The target was a DUF3630 family protein from an unclassified Mucilaginibacter.

Target sequence: MKSITNEIGFKEITIVDDCDFELFYLCAENLGKLLGIAYTNQVHDFDSIYWEFDFMGAMFILHYNIYLGISIYSQKGKDSSPADNKILDEIYELIKDSSIVS

Starting minibinder sequence: SSEREERERRRIQIKMLEAAIAHAQKEIPQIIEDYKTDSSIEPEDFEEDLELNLRYLAKAKRLLAKVRQ

Modelled complex:
């Protein structure tokens, strides 16, 4: 699990690089319990799933791509503020040693 | 309701995977045709792009088979 700046230029947490739908749904359930959040907007594309959640007053995406795996990033993407990025760092600290994918 | 939720998830997964397979099946011939017609494409870039899309197609098919079990 890593916290990085991706190719598009915004921060993201890479949870796992390669997985199936079952691991995504398990990860989503465990993340929801750990952070005390629910997913508010659930969008599906042909190769991706985008599930929105609020944490500490900012909006984030739990993202699954069938080829690239699971990640978390600010709903604002490149327009994320320093405050949004600090909250994303807090999410990373809360989950980095957890078993959300097992 | 748990069974209904699982059936809906399965339906979405199948729909996604069928679209991903169709997308790769369309991309692969296009990658080959582009290499034949655009002399600026380096062989190494063509080979990487083709290999990646073949791996994507195989993975989407494998995931689809698993979902249908």

All structures and binding outcomes described here were computed; none was measured.

## Mutant 1: positions 17 and 63

The binder's Leu17, which lay against target Phe21, and Leu63, which met target Asp20, were mutated together (p.Leu17Phe, p.Leu63Arg). Checked in silico, the mutant looked far weaker than the starting design, which remained the baseline. No reliable complex emerged. A rigid ring and a long charged side chain may have fitted poorly where the leucines had been, but their effects could not be separated.

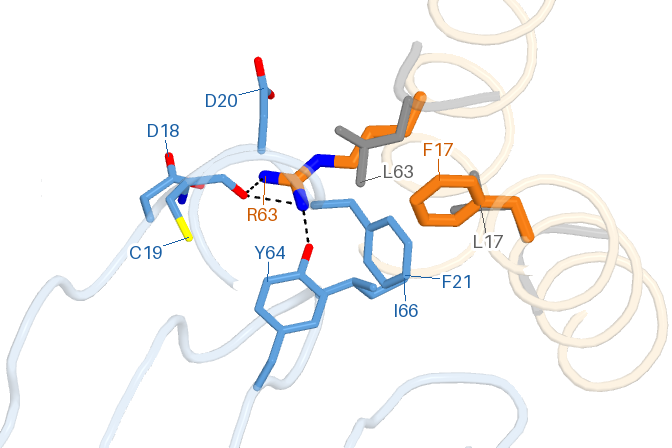
Mutations p.Leu17Phe and p.Leu63Arg near target Asp20 and Phe21, with old side chains in gray, new ones in orange and target residues in blue. Each close-up shows one of several predicted models, with close polar atoms joined by dashes; the description keeps to bonds found in a majority of the models.

## Mutant 2: positions 16 and 60

Mutation p.Met16Lys replaced a binder residue that reached target Phe21, His44, Phe46, Asp47, Ser48 and Ile49, while p.Ala60Val replaced one that only grazed target Tyr67. Relative to the baseline, the pair was likely to be highly detrimental to binding. The mutant could not be placed with confidence. Burying a charge in the methionine's site was a plausible cause, although the valine may have contributed.

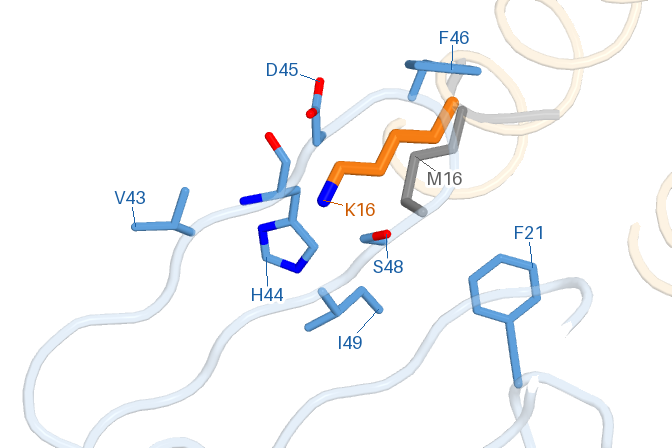
Mutation p.Met16Lys, overlaid on the earlier pose, near target Phe21, His44 and Phe46.

## Mutant 3: positions 9 and 13

Mutations p.Arg9Gln and p.Gln13Ser altered binder residues resting on target Tyr25 and Phe21, respectively. Against the target, they made for a much poorer predicted binder, with no dependable binding mode. Both shortened a side chain, perhaps leaving the aromatic rings less well covered.

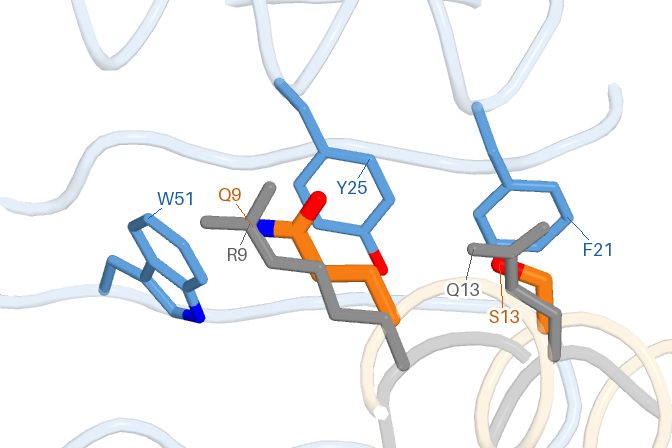
Mutations p.Arg9Gln and p.Gln13Ser near target Phe21 and Tyr25.

## Mutant 4: positions 9 and 16

Tyrosine replaced both the binder's contact with target Tyr25 (p.Arg9Tyr) and its methionine between target Phe21 and Phe46 (p.Met16Tyr). Our model estimated that binding was greatly diminished. The arrangement of the complex became uncertain, possibly because a rigid ring could not follow the space that the flexible methionine had filled.

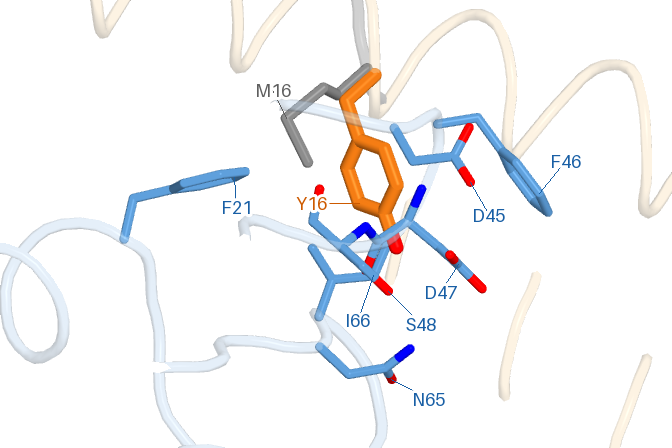
Mutation p.Met16Tyr, overlaid on the earlier pose, near target Phe21, Phe46 and Ser48.

## Mutant 5: positions 13 and 60

This mutant combined p.Gln13Phe, at a contact with target Phe21, and p.Ala60Val, at the fringe of target Tyr67. The in silico check indicated a severe downgrade, and no trustworthy complex was obtained. Either enlarged side chain could have crowded the interface.

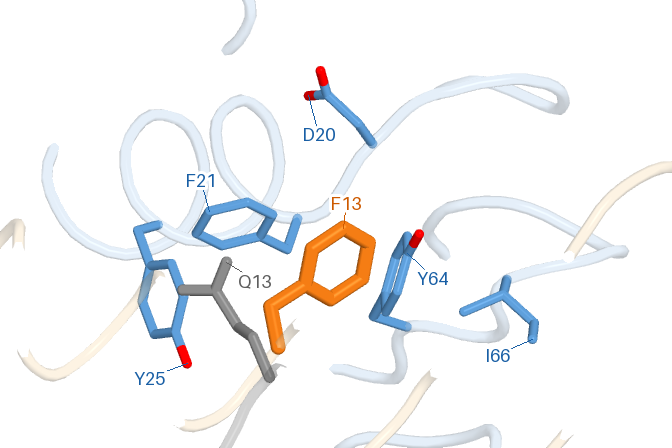
Mutation p.Gln13Phe near target Phe21 and Tyr25.

## Mutant 6: positions 56 and 59

Mutation p.Tyr56Gly removed a binder ring that leaned on target Tyr67. Its partner, p.Lys59Val, replaced a lysine that formed a salt bridge with target Asp18 and a hydrogen bond to the backbone of target Ile66. Together they were likely to harm binding severely. No convincing pose remained, consistent with valine's inability to make either polar interaction and glycine's lack of a side chain.

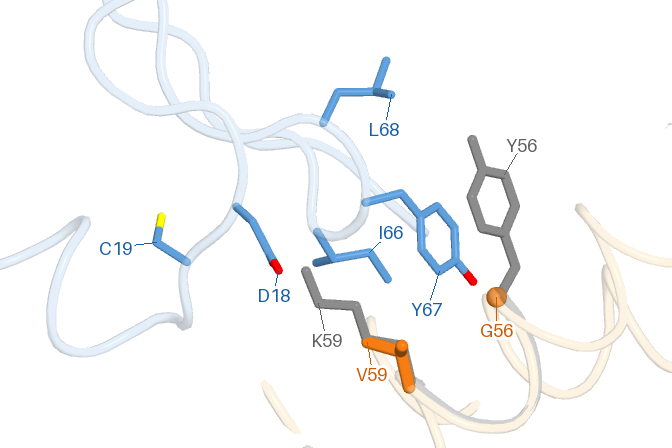
Mutations p.Tyr56Gly and p.Lys59Val, overlaid on the earlier pose, near target Asp18, Ile66 and Tyr67.

## Mutant 7: positions 36 and 47

Mutations p.Lys36Arg and p.Glu47Ala affected binder residues without persistent target contacts. They made for an essentially unchanged predicted binder and were not retained. The new side chains also stayed clear of the target, which probably explained the tolerance.

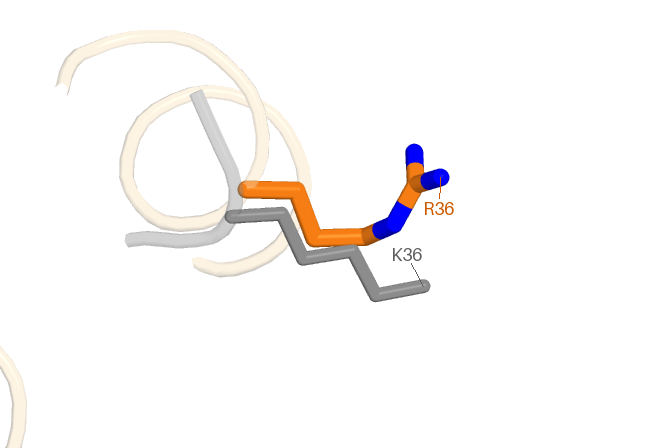
Mutation p.Lys36Arg, with no target residue near enough to be drawn.

## Mutant 8: position 20

The single mutation p.Ala20Val enlarged a binder residue that lightly brushed target Phe46, Ile66 and Tyr67. Our model estimated that it diminished binding, and it was discarded. The valine pressed against target Phe46, Asp47 and Ile66, and binder Ala19 gained contact with Phe46, but binder Met16 lost its own. The branched side chain apparently disturbed existing packing, so that new contacts did not yield a better fit.

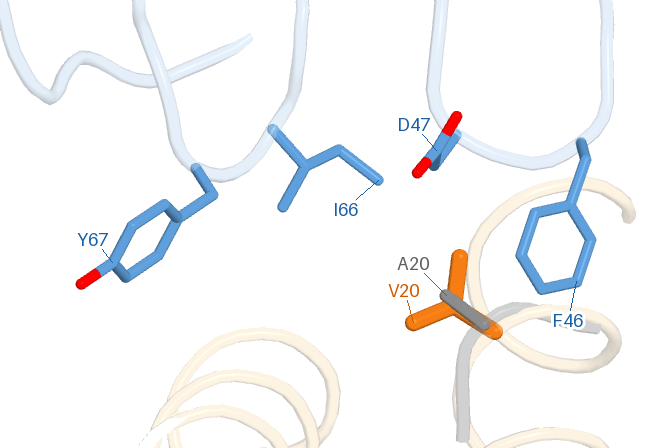
Mutation p.Ala20Val among target Phe46, Asp47, Ile66 and Tyr67.

## Mutant 9: positions 9 and 12

Mutations p.Arg9Met and p.Ile12Val changed the binder residues lying against target Tyr25 and His44, respectively. Checked in silico, the pair looked like a downgrade, leaving the starting design as the baseline. Both contacts survived, and binder Ala19 gained one with target Phe46. The contacts therefore did not explain the decline, although the lost charge or the shorter valine may have mattered.

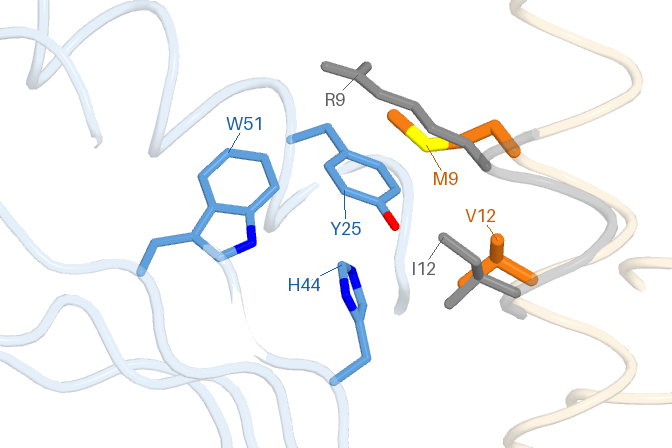
Mutations p.Arg9Met and p.Ile12Val beside target Tyr25 and His44.

## Mutant 10: positions 13 and 59

Here p.Gln13Phe, facing target Phe21, accompanied p.Lys59His, at the binder's link to target Asp18 and Ile66. The combination was likely to be strongly detrimental to binding, and it yielded no credible complex. Histidine, shorter and mostly uncharged, was probably a poor substitute for lysine, but the phenylalanine could also have been responsible.

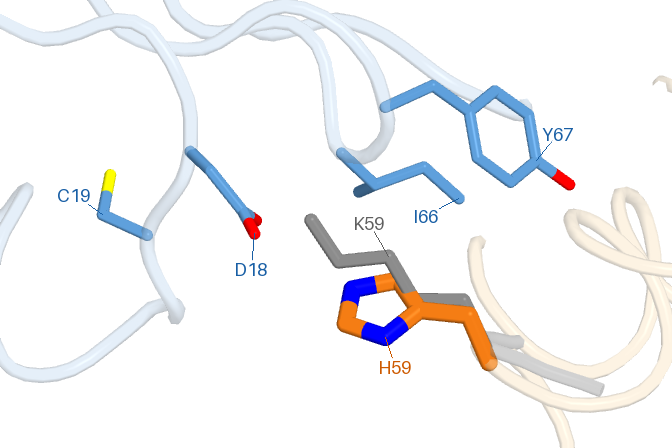
Mutation p.Lys59His, overlaid on the earlier pose, near target Asp18 and Ile66.

## Mutant 11: positions 19 and 24

Mutation p.Ala19Gly trimmed a binder residue that skimmed target Phe46, and p.Ala24Val enlarged one with no lasting target contact. They made for a better predicted binder, which became the baseline. Gly19 remained marginally in touch with Phe46, while Val24 just reached target Tyr67. The helix may have settled more closely against the target, though such faint contacts could not establish a cause.

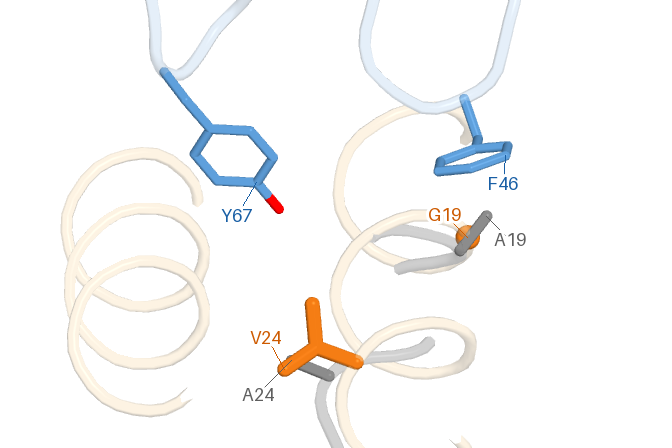
Mutations p.Ala19Gly and p.Ala24Val near target Phe46 and Tyr67.

## Mutant 12: positions 31 and 56

On this baseline, p.Ile31Val altered a binder residue away from the interface, and p.Tyr56Arg replaced the ring resting on target Tyr67. Our model estimated that the pair boosted binding, and both were carried forward. Val31 made no stable target contact, whereas Arg56 kept the contact with Tyr67. Arginine can stack on aromatic rings and might have suited this acidic target, but its contribution was not isolated.

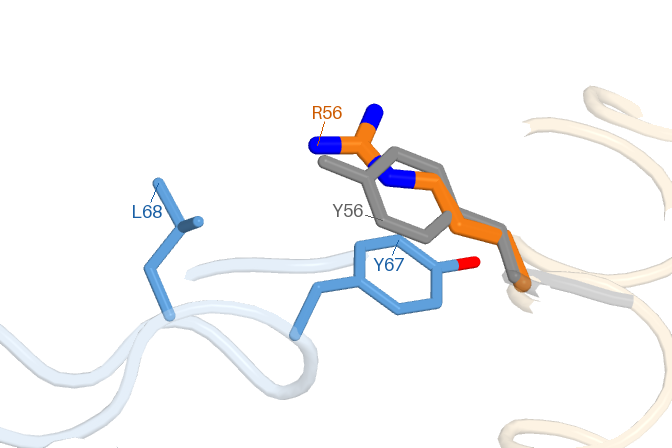
Mutation p.Tyr56Arg beside target Tyr67 and Leu68.

## Mutant 13: positions 56 and 60

Mutations p.Arg56Glu and p.Ala60Arg changed the binder's firm and glancing contacts with target Tyr67, respectively. In silico, this looked like a major downgrade, without a reliable bound structure. Glutamate may have been unfavorable on an already acidic surface, or arginine too large for the alanine's place.

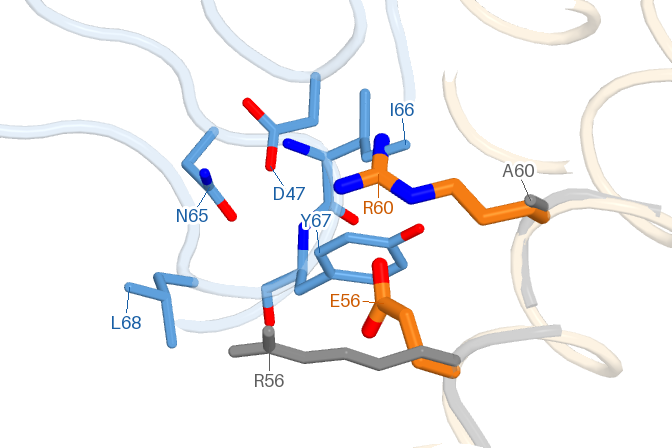
Mutations p.Arg56Glu and p.Ala60Arg, overlaid on the earlier pose, near target Asp47, Ile66 and Tyr67.

## Mutant 14: position 63

Mutation p.Leu63Met was made alone, at a binder residue that in the current baseline touched target Asp20 and Ile66. It was likely to benefit binding and was adopted into the baseline. The methionine retained Ile66 and exchanged Asp20 for target Phe21. Its unbranched, flexible chain presumably reached a hydrophobic partner better suited to it than the aspartate.

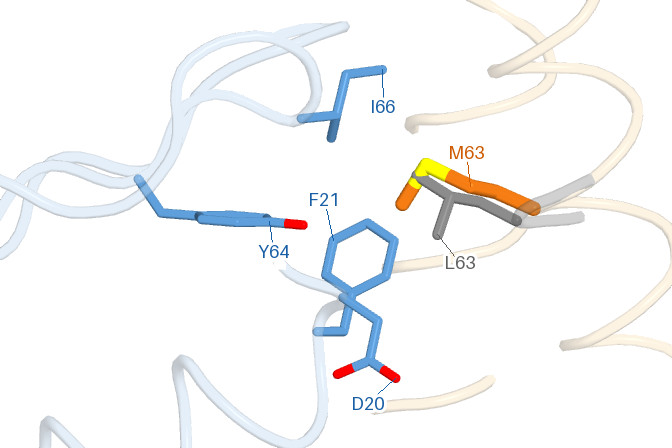
Mutation p.Leu63Met among target Asp20, Phe21 and Ile66.

## Mutant 15: positions 9 and 20

Mutation p.Arg9Lys changed the binder's contact with target Tyr25, and p.Ala20Gly shortened a residue that by now sat firmly against target Phe46. They made for a far weaker predicted binder and were rejected. Lys9 still met Tyr25, but Gly20 scarcely reached Phe46, and binder Met16 lost that contact. Together with the valine result, this suggested that alanine was the best-fitting size at position 20, although the lysine's share remained unknown.

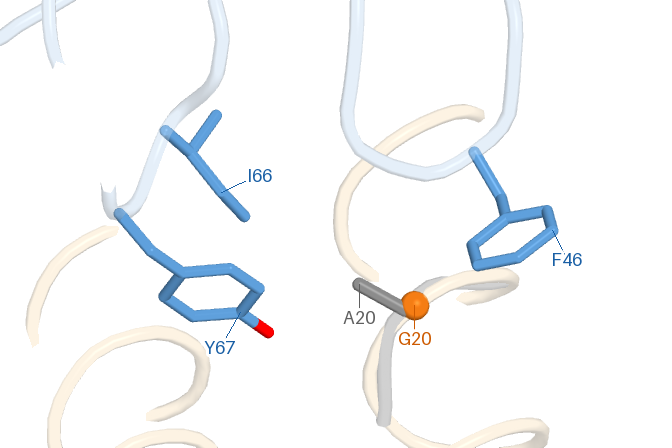
Mutation p.Ala20Gly near target Phe46, Ile66 and Tyr67.

## Mutant 16: positions 17 and 19

Mutation p.Leu17Val shortened a binder contact with target Phe21, while p.Gly19Ala restored the original residue at the edge of target Phe46. Our model estimated that binding fell, so neither was kept. Both positions retained their contacts, and binder Val67 newly met Phe21, but binder Ala20 lost its packing against Phe46. Either mutation could have shifted the helix.

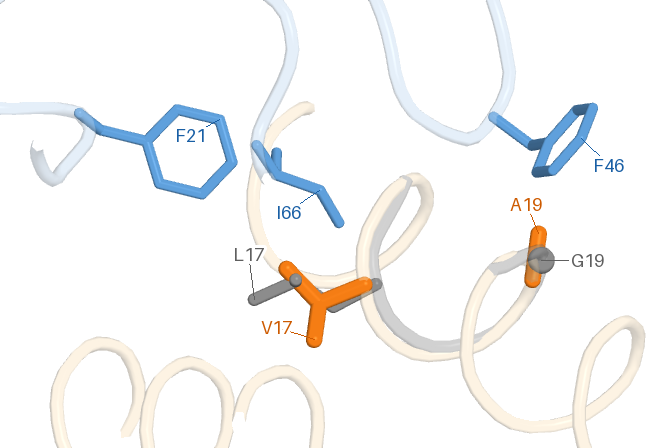
Mutations p.Leu17Val and p.Gly19Ala near target Phe21 and Phe46.

## Mutant 17: positions 17 and 63

Mutations p.Leu17Met and p.Met63Trp replaced two binder residues that shared target Phe21, the latter also touching target Ile66. Checked in silico, the mutant looked substantially worse, and its pose could not be resolved. Tryptophan may have overfilled the site, although losing the leucine could also have been costly.

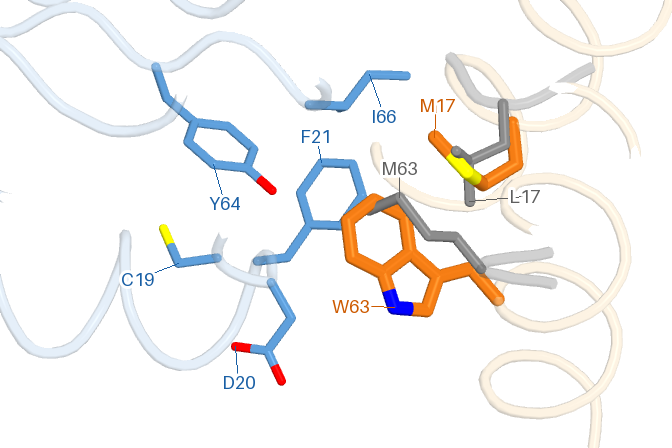
Mutations p.Leu17Met and p.Met63Trp near target Phe21 and Ile66.

## Mutant 18: positions 56 and 66

Mutation p.Arg56Lys altered the binder's contact with target Tyr67, and p.Lys66Arg its salt bridge with target Asp20. The pair was likely to be neutral for binding, and the baseline stood. Both interactions persisted, suggesting that either long, basic side chain could serve at these sites.

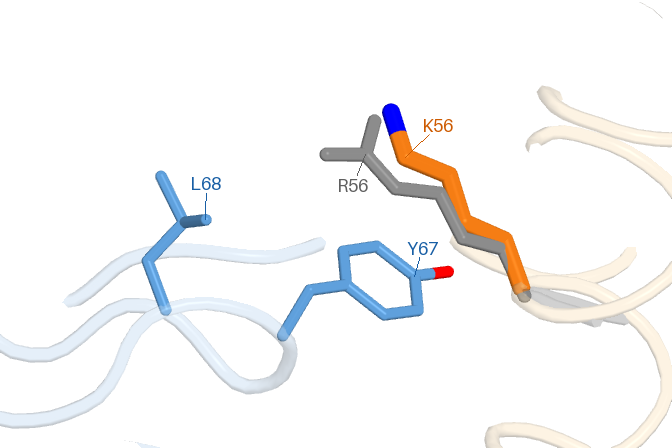
Mutation p.Arg56Lys beside target Tyr67 and Leu68.

## Mutant 19: positions 17 and 59

Mutation p.Leu17Arg placed a charge at a binder position facing target Phe21, and p.Lys59Gln removed one from the link to target Asp18 and Ile66. They made for a much worse predicted binder and were not adopted. No well-supported complex was found. Arginine may have disrupted hydrophobic packing, and glutamine could not have preserved the salt bridge.

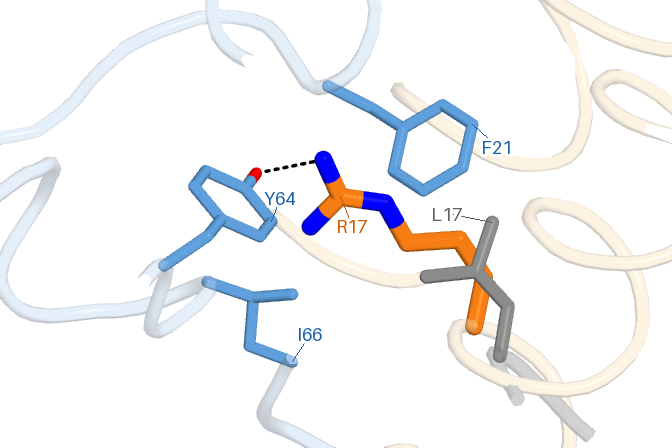
Mutation p.Leu17Arg near target Phe21, Tyr64 and Ile66.

## The resulting design and the target's preferences

The best design was mutant 14, carrying p.Ala19Gly, p.Ala24Val, p.Ile31Val, p.Tyr56Arg and p.Leu63Met. It was predicted to bind far better than the starting design, with a confidently modelled interface.

Final sequence: SSEREERERRRIQIKMLEGAIAHVQKEIPQVIEDYKTDSSIEPEDFEEDLELNLRRLAKAKRMLAKVRQ

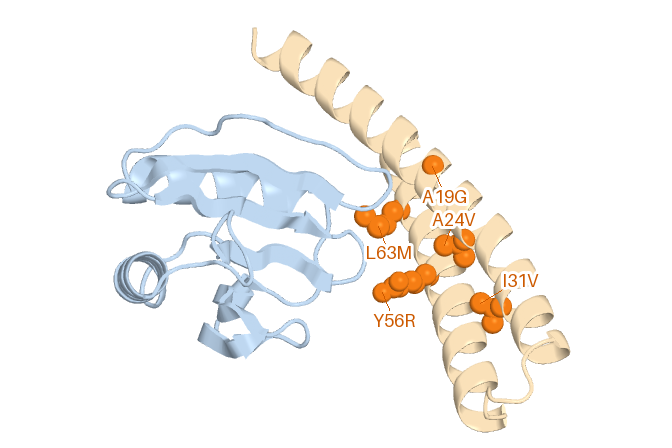
The final complex, with the target in pale blue, the binder in pale orange and side chains differing from the start as orange spheres.

The predictions favored a closely fitted hydrophobic center around target Phe21 and Phe46. On the binder's first helix, this meant flexible Met16 spanning both rings, Leu17 against Phe21, and small Ala20 with His23 against Phe46. Gln13, Ile12 and Arg9 extended the interface over target Phe21, His44 and Tyr25, respectively. Gly19 and Val24 were favored as a pair.

On the second helix, the predictions favored Met63 reaching target Phe21 and Ile66, accompanied by basic residues: Lys59 for target Asp18 and the Ile66 backbone, lysine or arginine at binder position 66 for target Asp20, and either at position 56 for target Tyr67.

The predictions disfavored mutants that placed charges or large rings at binder positions 16, 17 or 63, resized Ala20, enlarged Ala60, replaced Lys59, or put glycine or glutamate at position 56. Only p.Leu63Met and p.Ala20Val were examined alone, so the remaining preferences were inferences from paired mutations.